Editing an antibody Fv against a DUF1830 domain

How does an antibody grip a run of β-strands where exposed hydrophobic side chains lie among charged ones? The former favor burial, while the latter need partners to replace the water they lose. That is the problem posed by this site on a DUF1830 domain-containing protein from Nostocales.

Target: MSDLCFYKNTTSQIQILRISHSTNCDFEEIVFPGEQMLFEAFPQAELEIHMDSTTGTTLINKILCSNLQVYG

Starting design: VH: EVQLVQSGAEVKKPGESLKISCKGSGYSFNVFKIGWVRQMPGKGLEWMGDINPHESDTTYSEKFKVQVTISADKSISTAYLQWSSLKASDTAMYYCARDSLSEGGGSINGFAYWGQGTLVTVSS VL: DIVMTQTPLSLSVTPGQPASISCRSSQSFDYKYLQNRLHWYLQKPGQSPQLLIYKLSNRYSGVPDRFSGSGSGTDFTLKISRVEAEDVGVYYCSQGYNGTTTFGQGTKVEIK

The predicted pose of the binder on its target:
Amino acid sequence: MSDLCFYKNTTSQIQILRISHSTNCDFEEIVFPGEQMLFEAFPQAELEIHMDSTTGTTLINKILCSNLQVYG
Amino acid sequence: EVQLVQSGAEVKKPGESLKISCKGSGYSFNVFKIGWVRQMPGKGLEWMGDINPHESDTTYSEKFKVQVTISADKSISTAYLQWSSLKASDTAMYYCARDSLSEGGGSINGFAYWGQGTLVTVSS
Amino acid sequence: DIVMTQTPLSLSVTPGQPASISCRSSQSFDYKYLQNRLHWYLQKPGQSPQLLIYKLSNRYSGVPDRFSGSGSGTDFTLKISRVEAEDVGVYYCSQGYNGTTTFGQGTKVEIK
């Protein structure tokens, strides 16, 4: 069962979010500095945080989605 | 259901202050941005700025950032657009709109839900 | 910062014929993810704007499949395969970038 999750880009850098173990293998979202994202994910899924670069993206963090759960 | 209900039409004189409102219902108000959009008579849409009520984080269009103040009161699920001194050129329709399509969508600068508009007339 | 330029600004269409509206960004975007911030709206006479297409090519709930969006880079297109009377109004593209939103100038679609 998926949970409602919340992430805010508190950095000054553009980030690209990807969810590993998602049922949608094409999940990729850009998040500008100061923006927030509310999304559904399985509790065991990981949110990947990537840095935008001129040659693609660089993984900078992974967060277990159960740690991002929003209570209603 | 998600609804945005705006305050009623206003007729003002130049130099007067004004604060118009946008009340959200049917969703978790403080999690989603509310944007304000101006439409001058016979003209197109202009994004003025938005607010994320969760942290009262505002972003303004360069054109509007010294002309209006955007705020929110989470306790009553209401966003505001405010002028300290109106000009005749502020005569327009003003819409509020919620950024995000669904409860799981996050901010995409995409507005699926719009208020009915507040007509502001400023005459000299 | 970003200017979104729509062409044409006005379009008169015979019912049942196709229509095509272009939107061009002043910012060159080679990031595929910026397509997730490009949307199209319709404002029917006397109404609030309504979302038609989100994230470049996805139809919003209730939007007929005669509407489609496409594009890449700086050039984006909204197509209506068979224009109907209920399609009259002003069409706007929008682009989100770096915390801001920019609308195109609008394209008025009329039935002739």
């Amino acid at each position: 069962m998926s949970d409602l999750c919340f992430y805010k880009n508190t950095t000054s850098q553009i980030q690209i979010l990807r969810i590993s173990h998602s049922t949608n293998c094409d999940f990729e979202e850009i998040v500008f500095p100061g923006e927030q994202m509310l999304f559904e994910a399985f509790p065991q899924a990981e949110l990947e945080i990537h840095m935008d670069s001129t040659t693609g993206t660089t993984l900078i963090n992974k967060i277990l989605c159960s740690n991002l759960q929003v209570y209603g | 259901e998600v609804q945005l209900v705006q305050s009623g039409a206003e007729v003002k004189k130049p130099g007067e202050s004004l604060k118009i409102s946008c009340k959200g219902s049917g969703y978790s108000f403080n999690v989603f941005k509310i944007g304000w959009v101006r439409q001058m008579p016979g003209k197109g849409l202009e994004w003025m700025g938005d607010i994320n009520p969760h942290e009262s984080d505002t972003t303004y269009s360069e054109k509007f950032k010294v002309q209006v103040t955007i705020s929110a009161d989470k306790s009553i699920s209401t966003a505001y657009l405010q002028w300290s001194s109106l000009k005749a050129s502020d005569t327009a329709m003003y819409y509020c709109a919620r950024d995000s399509l669904s409860e799981g969508g996050g901010s995409i600068n995409g507005f699926a839900y719009w208020g009915q508009g507040t007509l502001v007339t400023v005459s000299s | 910062d970003i200017v979104m330029t729509q062409t044409p600004l006005s379009l008169s269409v015979t019912p049942g014929q196709p229509a095509s509206i272009s939107c061009r960004s002043s910012q060159s975007f080679d990031y595929k993810y910026l397509q997730n911030r490009l949307h199209w709206y319709l404002q029917k006479p006397g109404q609030s704007p309504q979302l038609l297409i989100y994230k470049l090519s996805n139809r919003y709930s209730g939007v007929p499949d005669r509407f489609s969006g496409s594009g890449s880079g700086t050039d984006f297109t909204l197509k209506i395969s068979r224009v109907e009377a209920e399609d009259v109004g002003v069409y706007y593209c929008s682009q989100g970038y770096n915390g801001t939103t920019t609308f195109g100038q609008g394209t008025k679609v009329e039935i002739k």

Every structure and every effect on binding here is computed, not measured. Binder residues are marked VH or VL and numbered sequentially along each chain; unmarked residues are the target's. Each variant is built on and compared with the working design, the best so far.

What follows from VH N109R + VL K32Y? The asparagine, in CDR-H3, grazes target E35, and the lysine, in CDR-L1, has no steady partner.

Result: Predicted affinity falls, and both edits are dropped. The variant has no reliable pose, so the cause stays open.

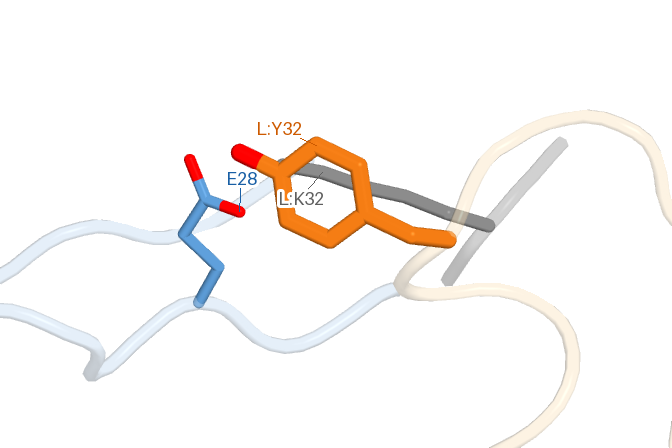
VL K32Y is overlaid on the earlier pose beside target E28, with the old side chain gray, the new one orange and the target blue. Each close-up shows one of several predicted models, with close polar atoms joined by dashes; only those that persist from model to model count as bonds in the text.

How does VH D57Y + VL K55Y fare? The aspartate, in CDR-H2, makes no lasting contact, while the lysine, in CDR-L2, forms a salt bridge with target E29.

Result: The modelled interface deteriorates sharply, and the pair is rejected. No dependable pose emerges. Losing the salt bridge is a plausible cause, though neither edit is tested alone.

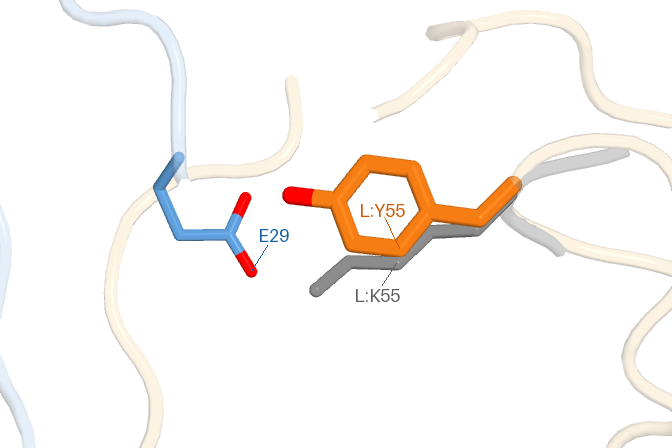
VL K55Y is overlaid on the earlier pose beside target E29.

What does VL Y31N do? This CDR-L1 tyrosine rests against target D52.

Result: Predicted affinity rises, and the edit joins the working design. The asparagine hydrogen-bonds to D52, and a small amide probably suits that carboxylate better than a ring pressed against it.

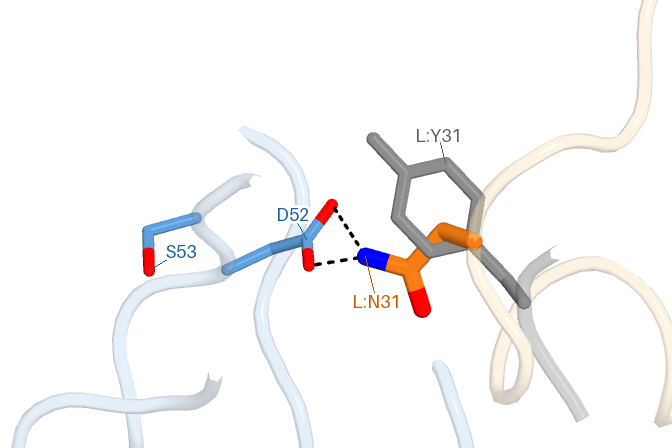
VL Y31N is shown with target D52 and S53.

What about VL Y97V, in CDR-L3, where the tyrosine lies against target F32?

Result: The edit is predicted to weaken binding greatly, so tyrosine stays. The variant cannot be placed with confidence, but valine is probably too short to replace the contact between rings.

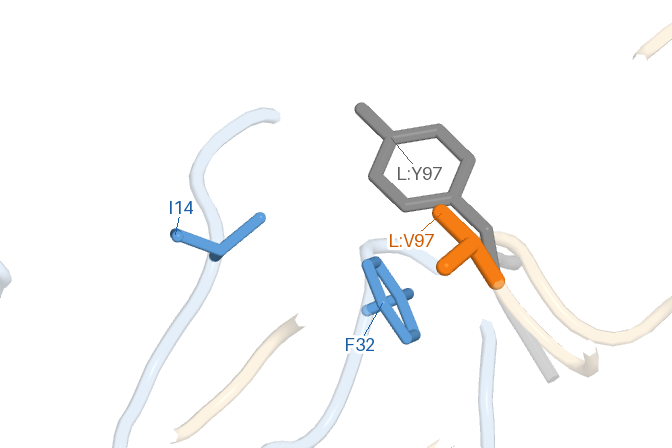
VL Y97V is shown with target I14 and F32.

What happens with VH S28L + N52W? The CDR-H1 serine brushes target E40, and the CDR-H2 asparagine sits against L38.

Result: The modelled interface improves, and both edits are kept. Tryptophan covers target F6, Q36 and L38, whereas leucine only skims L4 and Y71. Nearby contacts rearrange, with VH F32 reaching L38 and VH V31 moving from L4 to V70. Burial under the broad indole is a likely reason, though this variant cannot separate the edits.

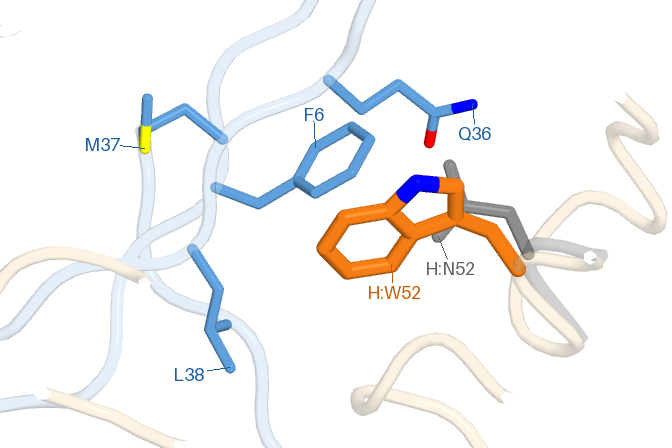
VH N52W is shown with target F6, Q36, M37 and L38, the old binder overlaid on the new pose.

How does VL Y33D fare? This CDR-L1 tyrosine contacts target I16, E28 and I30 and hydrogen-bonds to R18.

Result: Predicted affinity falls steeply, and the edit is discarded. There is no trustworthy pose, but aspartate presumably gives up the packing and brings negative charge near E28.

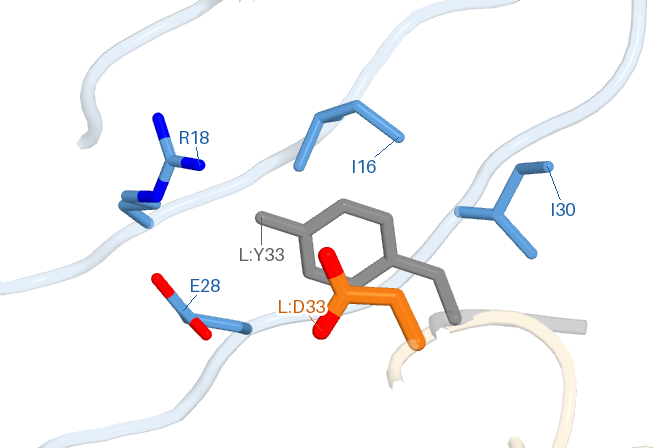
VL Y33D is overlaid on the earlier pose among target I16, R18, E28 and I30.

What does VL N98V do? The CDR-L3 asparagine lightly touches target F32.

Result: The modelled interface deteriorates, so asparagine stays. Valine does settle against F32, and the contacts leave the loss unexplained.

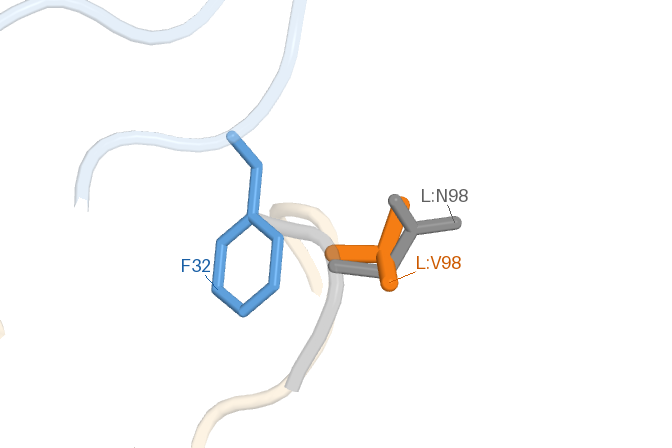
VL N98V is shown with target F32.

What about VL N36S, in CDR-L1, where the asparagine hydrogen-bonds to the backbone of target E28?

Result: Predicted affinity is about level, and the edit is not adopted. Serine loses the bond and just grazes I30. VL K32 and VL Y33 shift from E28 toward D52, which may compensate.

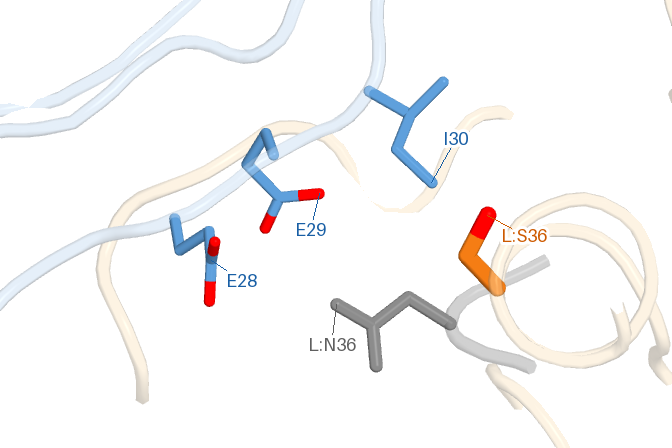
VL N36S is shown with target E28, E29 and I30.

What follows from VH D57E? By now the aspartate forms a salt bridge with target K8, and it both touches and hydrogen-bonds to Q36.

Result: The modelled interface holds steady, and aspartate remains. Glutamate lets go of Q36 but keeps the bridge, while new hydrogen bonds appear elsewhere. Either acid seems to serve.

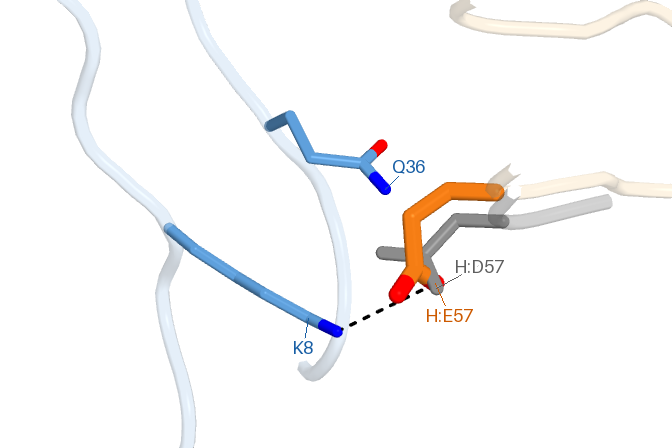
VH D57E is shown with target K8 and Q36.

How does VH E55D + VL G99K fare? The CDR-H2 glutamate pairs with target K8, and the CDR-L3 glycine scarcely meets F32 and E35.

Result: The pair is predicted to strengthen binding and is carried forward. Aspartate trades the salt bridge for a hydrogen bond to Q36, which VH H54 now also bonds. Lysine lies along G34 and E35 and hydrogen-bonds to the G34 backbone. Either set of contacts could account for the gain.

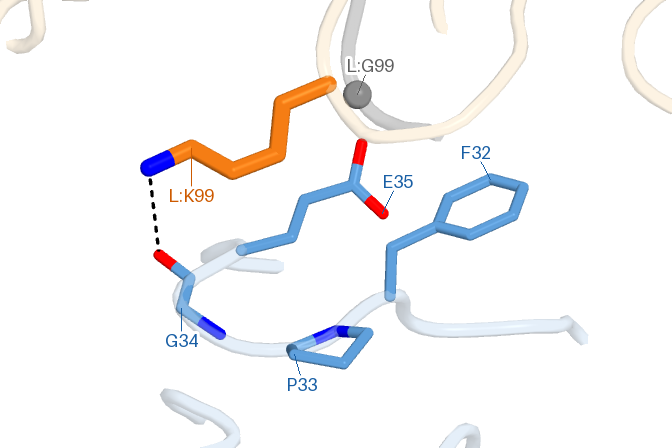
VL G99K is shown with target F32, P33, G34 and E35.

What does VH G104D do? This CDR-H3 glycine skims target N24 and F27.

Result: Predicted affinity hardly moves, and glycine stays. Aspartate gains packing against D26 and F27, perhaps offset by its closeness to the like-charged E29 and the loss of a backbone hydrogen bond between VH S107 and target L38.

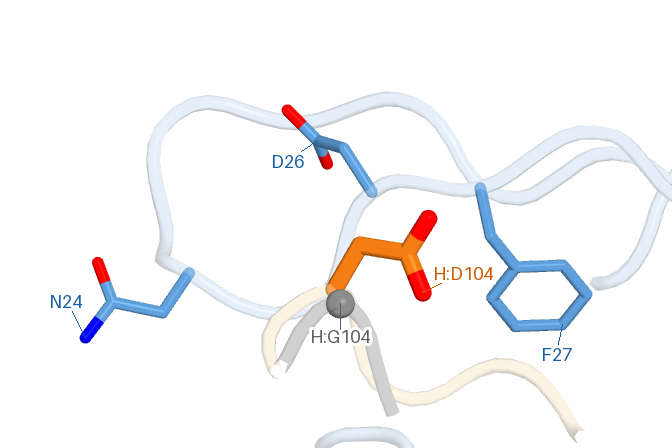
VH G104D is shown with target N24, D26 and F27.

What happens with VH L28S + VL K99L? The leucine now rests on target G72, and the lysine contacts G34 and E35, bonding to the G34 backbone.

Result: Little change in binding is predicted, and neither edit is kept. Serine hydrogen-bonds to the G72 backbone, and the new leucine retains contact with E35, so each may be an adequate substitute.

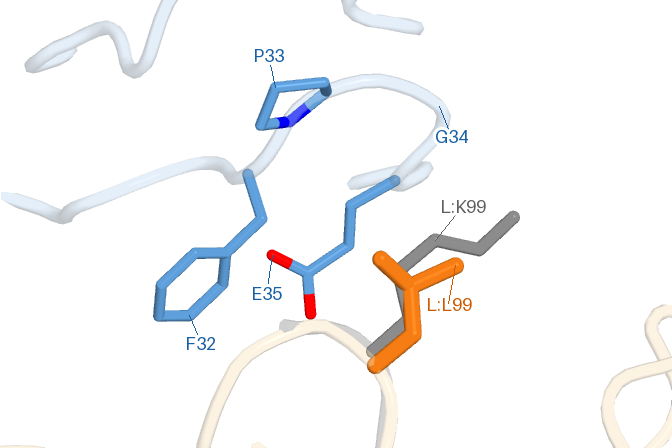
VL K99L is shown with target F32, P33, G34 and E35.

And what of VL K99L alone, replacing the same lysine beside target G34 and E35?

Result: The modelled interface is about as good, and lysine remains. Leucine again lies against E35, suggesting that the charge and backbone bond are dispensable. Read with the previous variant, this also implies that VH L28 offers little over serine.

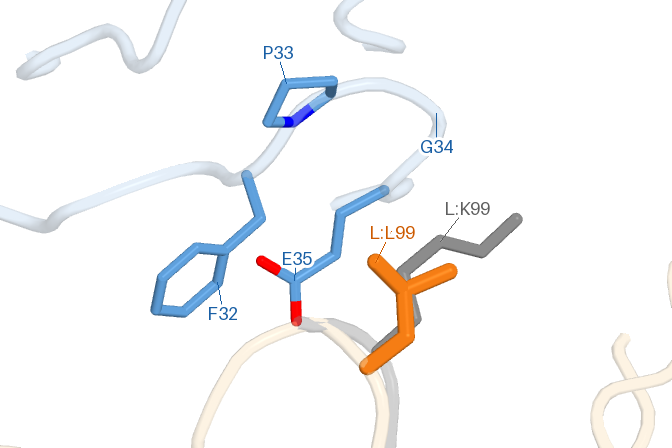
VL K99L is drawn beside target F32, P33, G34 and E35.

How does VH W52Q fare? The tryptophan currently covers target Q36 and L38.

Result: Predicted affinity falls, so tryptophan stays. Glutamine reaches Q36 but not L38, while VH V31 loses V70 and VH D57 loses its bridge to K8. This single edit supports a role for the indole, probably in burying L38 and steadying its neighbors.

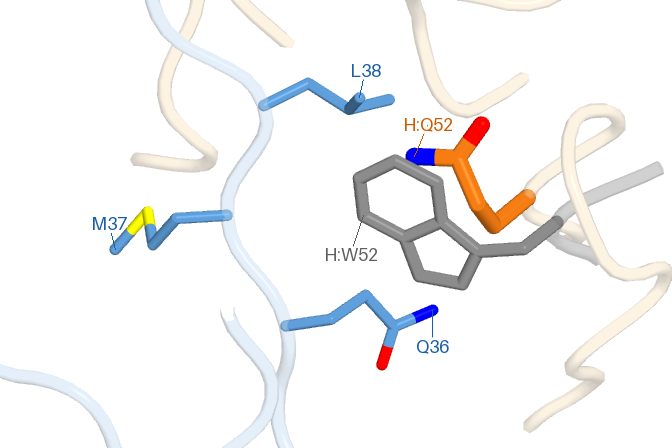
VH W52Q is shown with target Q36, M37 and L38.

What follows from VH G106H + VL Y33R? The CDR-H3 glycine brushes target F27, L38 and F39; the tyrosine contacts I16, E28 and I30 and bonds to R18.

Result: Predicted binding is essentially unchanged, and the pair is set aside. Histidine fits against F27, E29 and F39 and hydrogen-bonds to E29. Arginine keeps contact with I16 and forms salt bridges with E28 and D52, but it sits near the positive R18, and VL K32 loses its bridge to E28. Gains and costs may cancel.

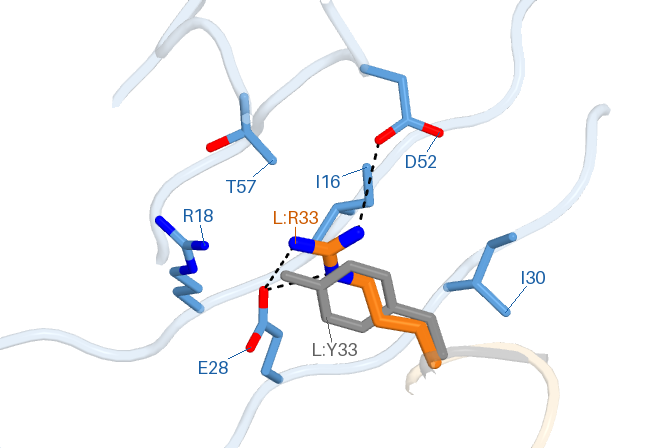
VL Y33R is shown with target I16, R18, E28, I30, D52 and T57.

What about VH V31H + W52N? The CDR-H1 valine touches target L38 and V70, and the tryptophan touches Q36 and L38.

Result: The modelled interface deteriorates greatly, and both edits are dropped. Histidine turns to L4, and asparagine hydrogen-bonds to Q36. Both positions lose L38, as does VH F32, and neighboring polar links to Q36 and K8 break. Uncovering the hydrophobic patch probably explains much of the loss.

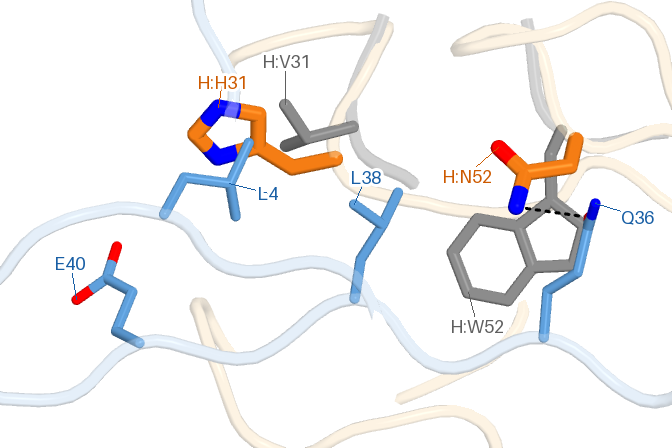
VH V31H + W52N is shown with target L4, Q36, L38 and E40, the old binder overlaid on the new pose.

What does VH G105E + VL K99S do? The CDR-H3 glycine shares a backbone-to-backbone hydrogen bond with target E40, and the lysine lies along G34 and E35.

Result: The pair is predicted to weaken binding and is rejected. Glutamate finds no steady partner, serine only grazes F32, P33 and E35, and VH L101 leaves L38. An acid may disturb the backbone pairing near E40, or serine may be too short.

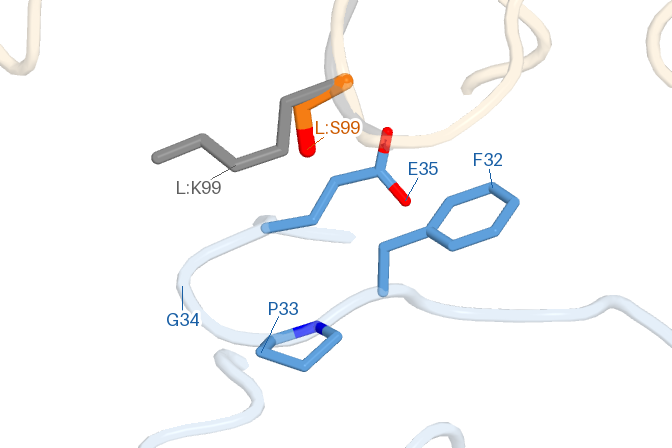
VL K99S is shown with target F32, P33, G34 and E35.

How does VH L101Y + VL K99Y fare? The CDR-H3 leucine rests on target L38 and E40, and the lysine on G34 and E35.

Result: Predicted affinity falls, and the working design stands. VH Y101 keeps E40 but exchanges L38 for L4, while VL Y99 contacts F32 and E35. Reduced cover of L38 is again a possible cause, though the edits are not separated.

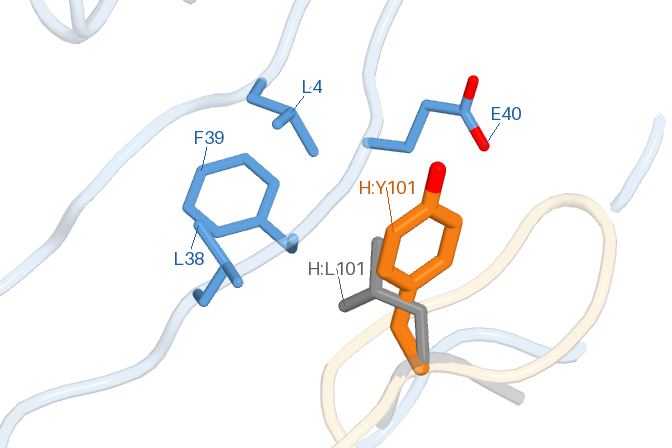
VH L101Y is shown with target L4, L38, F39 and E40.

The best design overall carries VH S28L + N52W + E55D and VL Y31N + G99K. Its predicted binding is far better than that of the start, and its interface is modelled with moderate confidence.

Final design: VH: EVQLVQSGAEVKKPGESLKISCKGSGYLFNVFKIGWVRQMPGKGLEWMGDIWPHDSDTTYSEKFKVQVTISADKSISTAYLQWSSLKASDTAMYYCARDSLSEGGGSINGFAYWGQGTLVTVSS VL: DIVMTQTPLSLSVTPGQPASISCRSSQSFDNKYLQNRLHWYLQKPGQSPQLLIYKLSNRYSGVPDRFSGSGSGTDFTLKISRVEAEDVGVYYCSQGYNKTTTFGQGTKVEIK

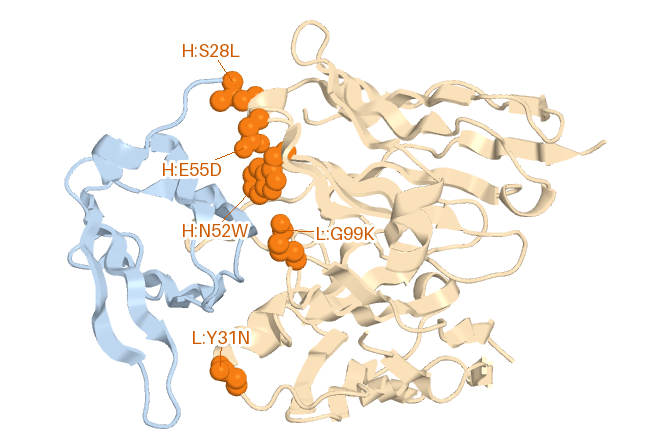
The whole final complex shows the target in pale blue and the binder in pale orange, with side chains that differ from the start as orange spheres.

What, then, does this target want? The predictions favor covering its exposed hydrophobic residues. Target L38 is best served by a large aromatic at VH 52, with nonpolar support from VH V31, VH F32 and VH L101. Target F32 favors the ring of VL Y97, and the patch around I16 appears to need a long or bulky side chain at VL 33: tyrosine, or arginine when accompanied by VH G106H.

Around these patches, the predictions favor matched polar partners: a small amide at VL 31 for target D52, and probably an acid at VH 57 for K8, lysine at VL 55 for E29, and glycine at VH 105 for backbone pairing with E40. VH 28 and VL 36 tolerate serine, and VL 99 accepts lysine or leucine. The models argue against shrinking VH W52 or VL Y97, placing aspartate at VL 33 or valine at VL 98, and drawing side chains away from target L38.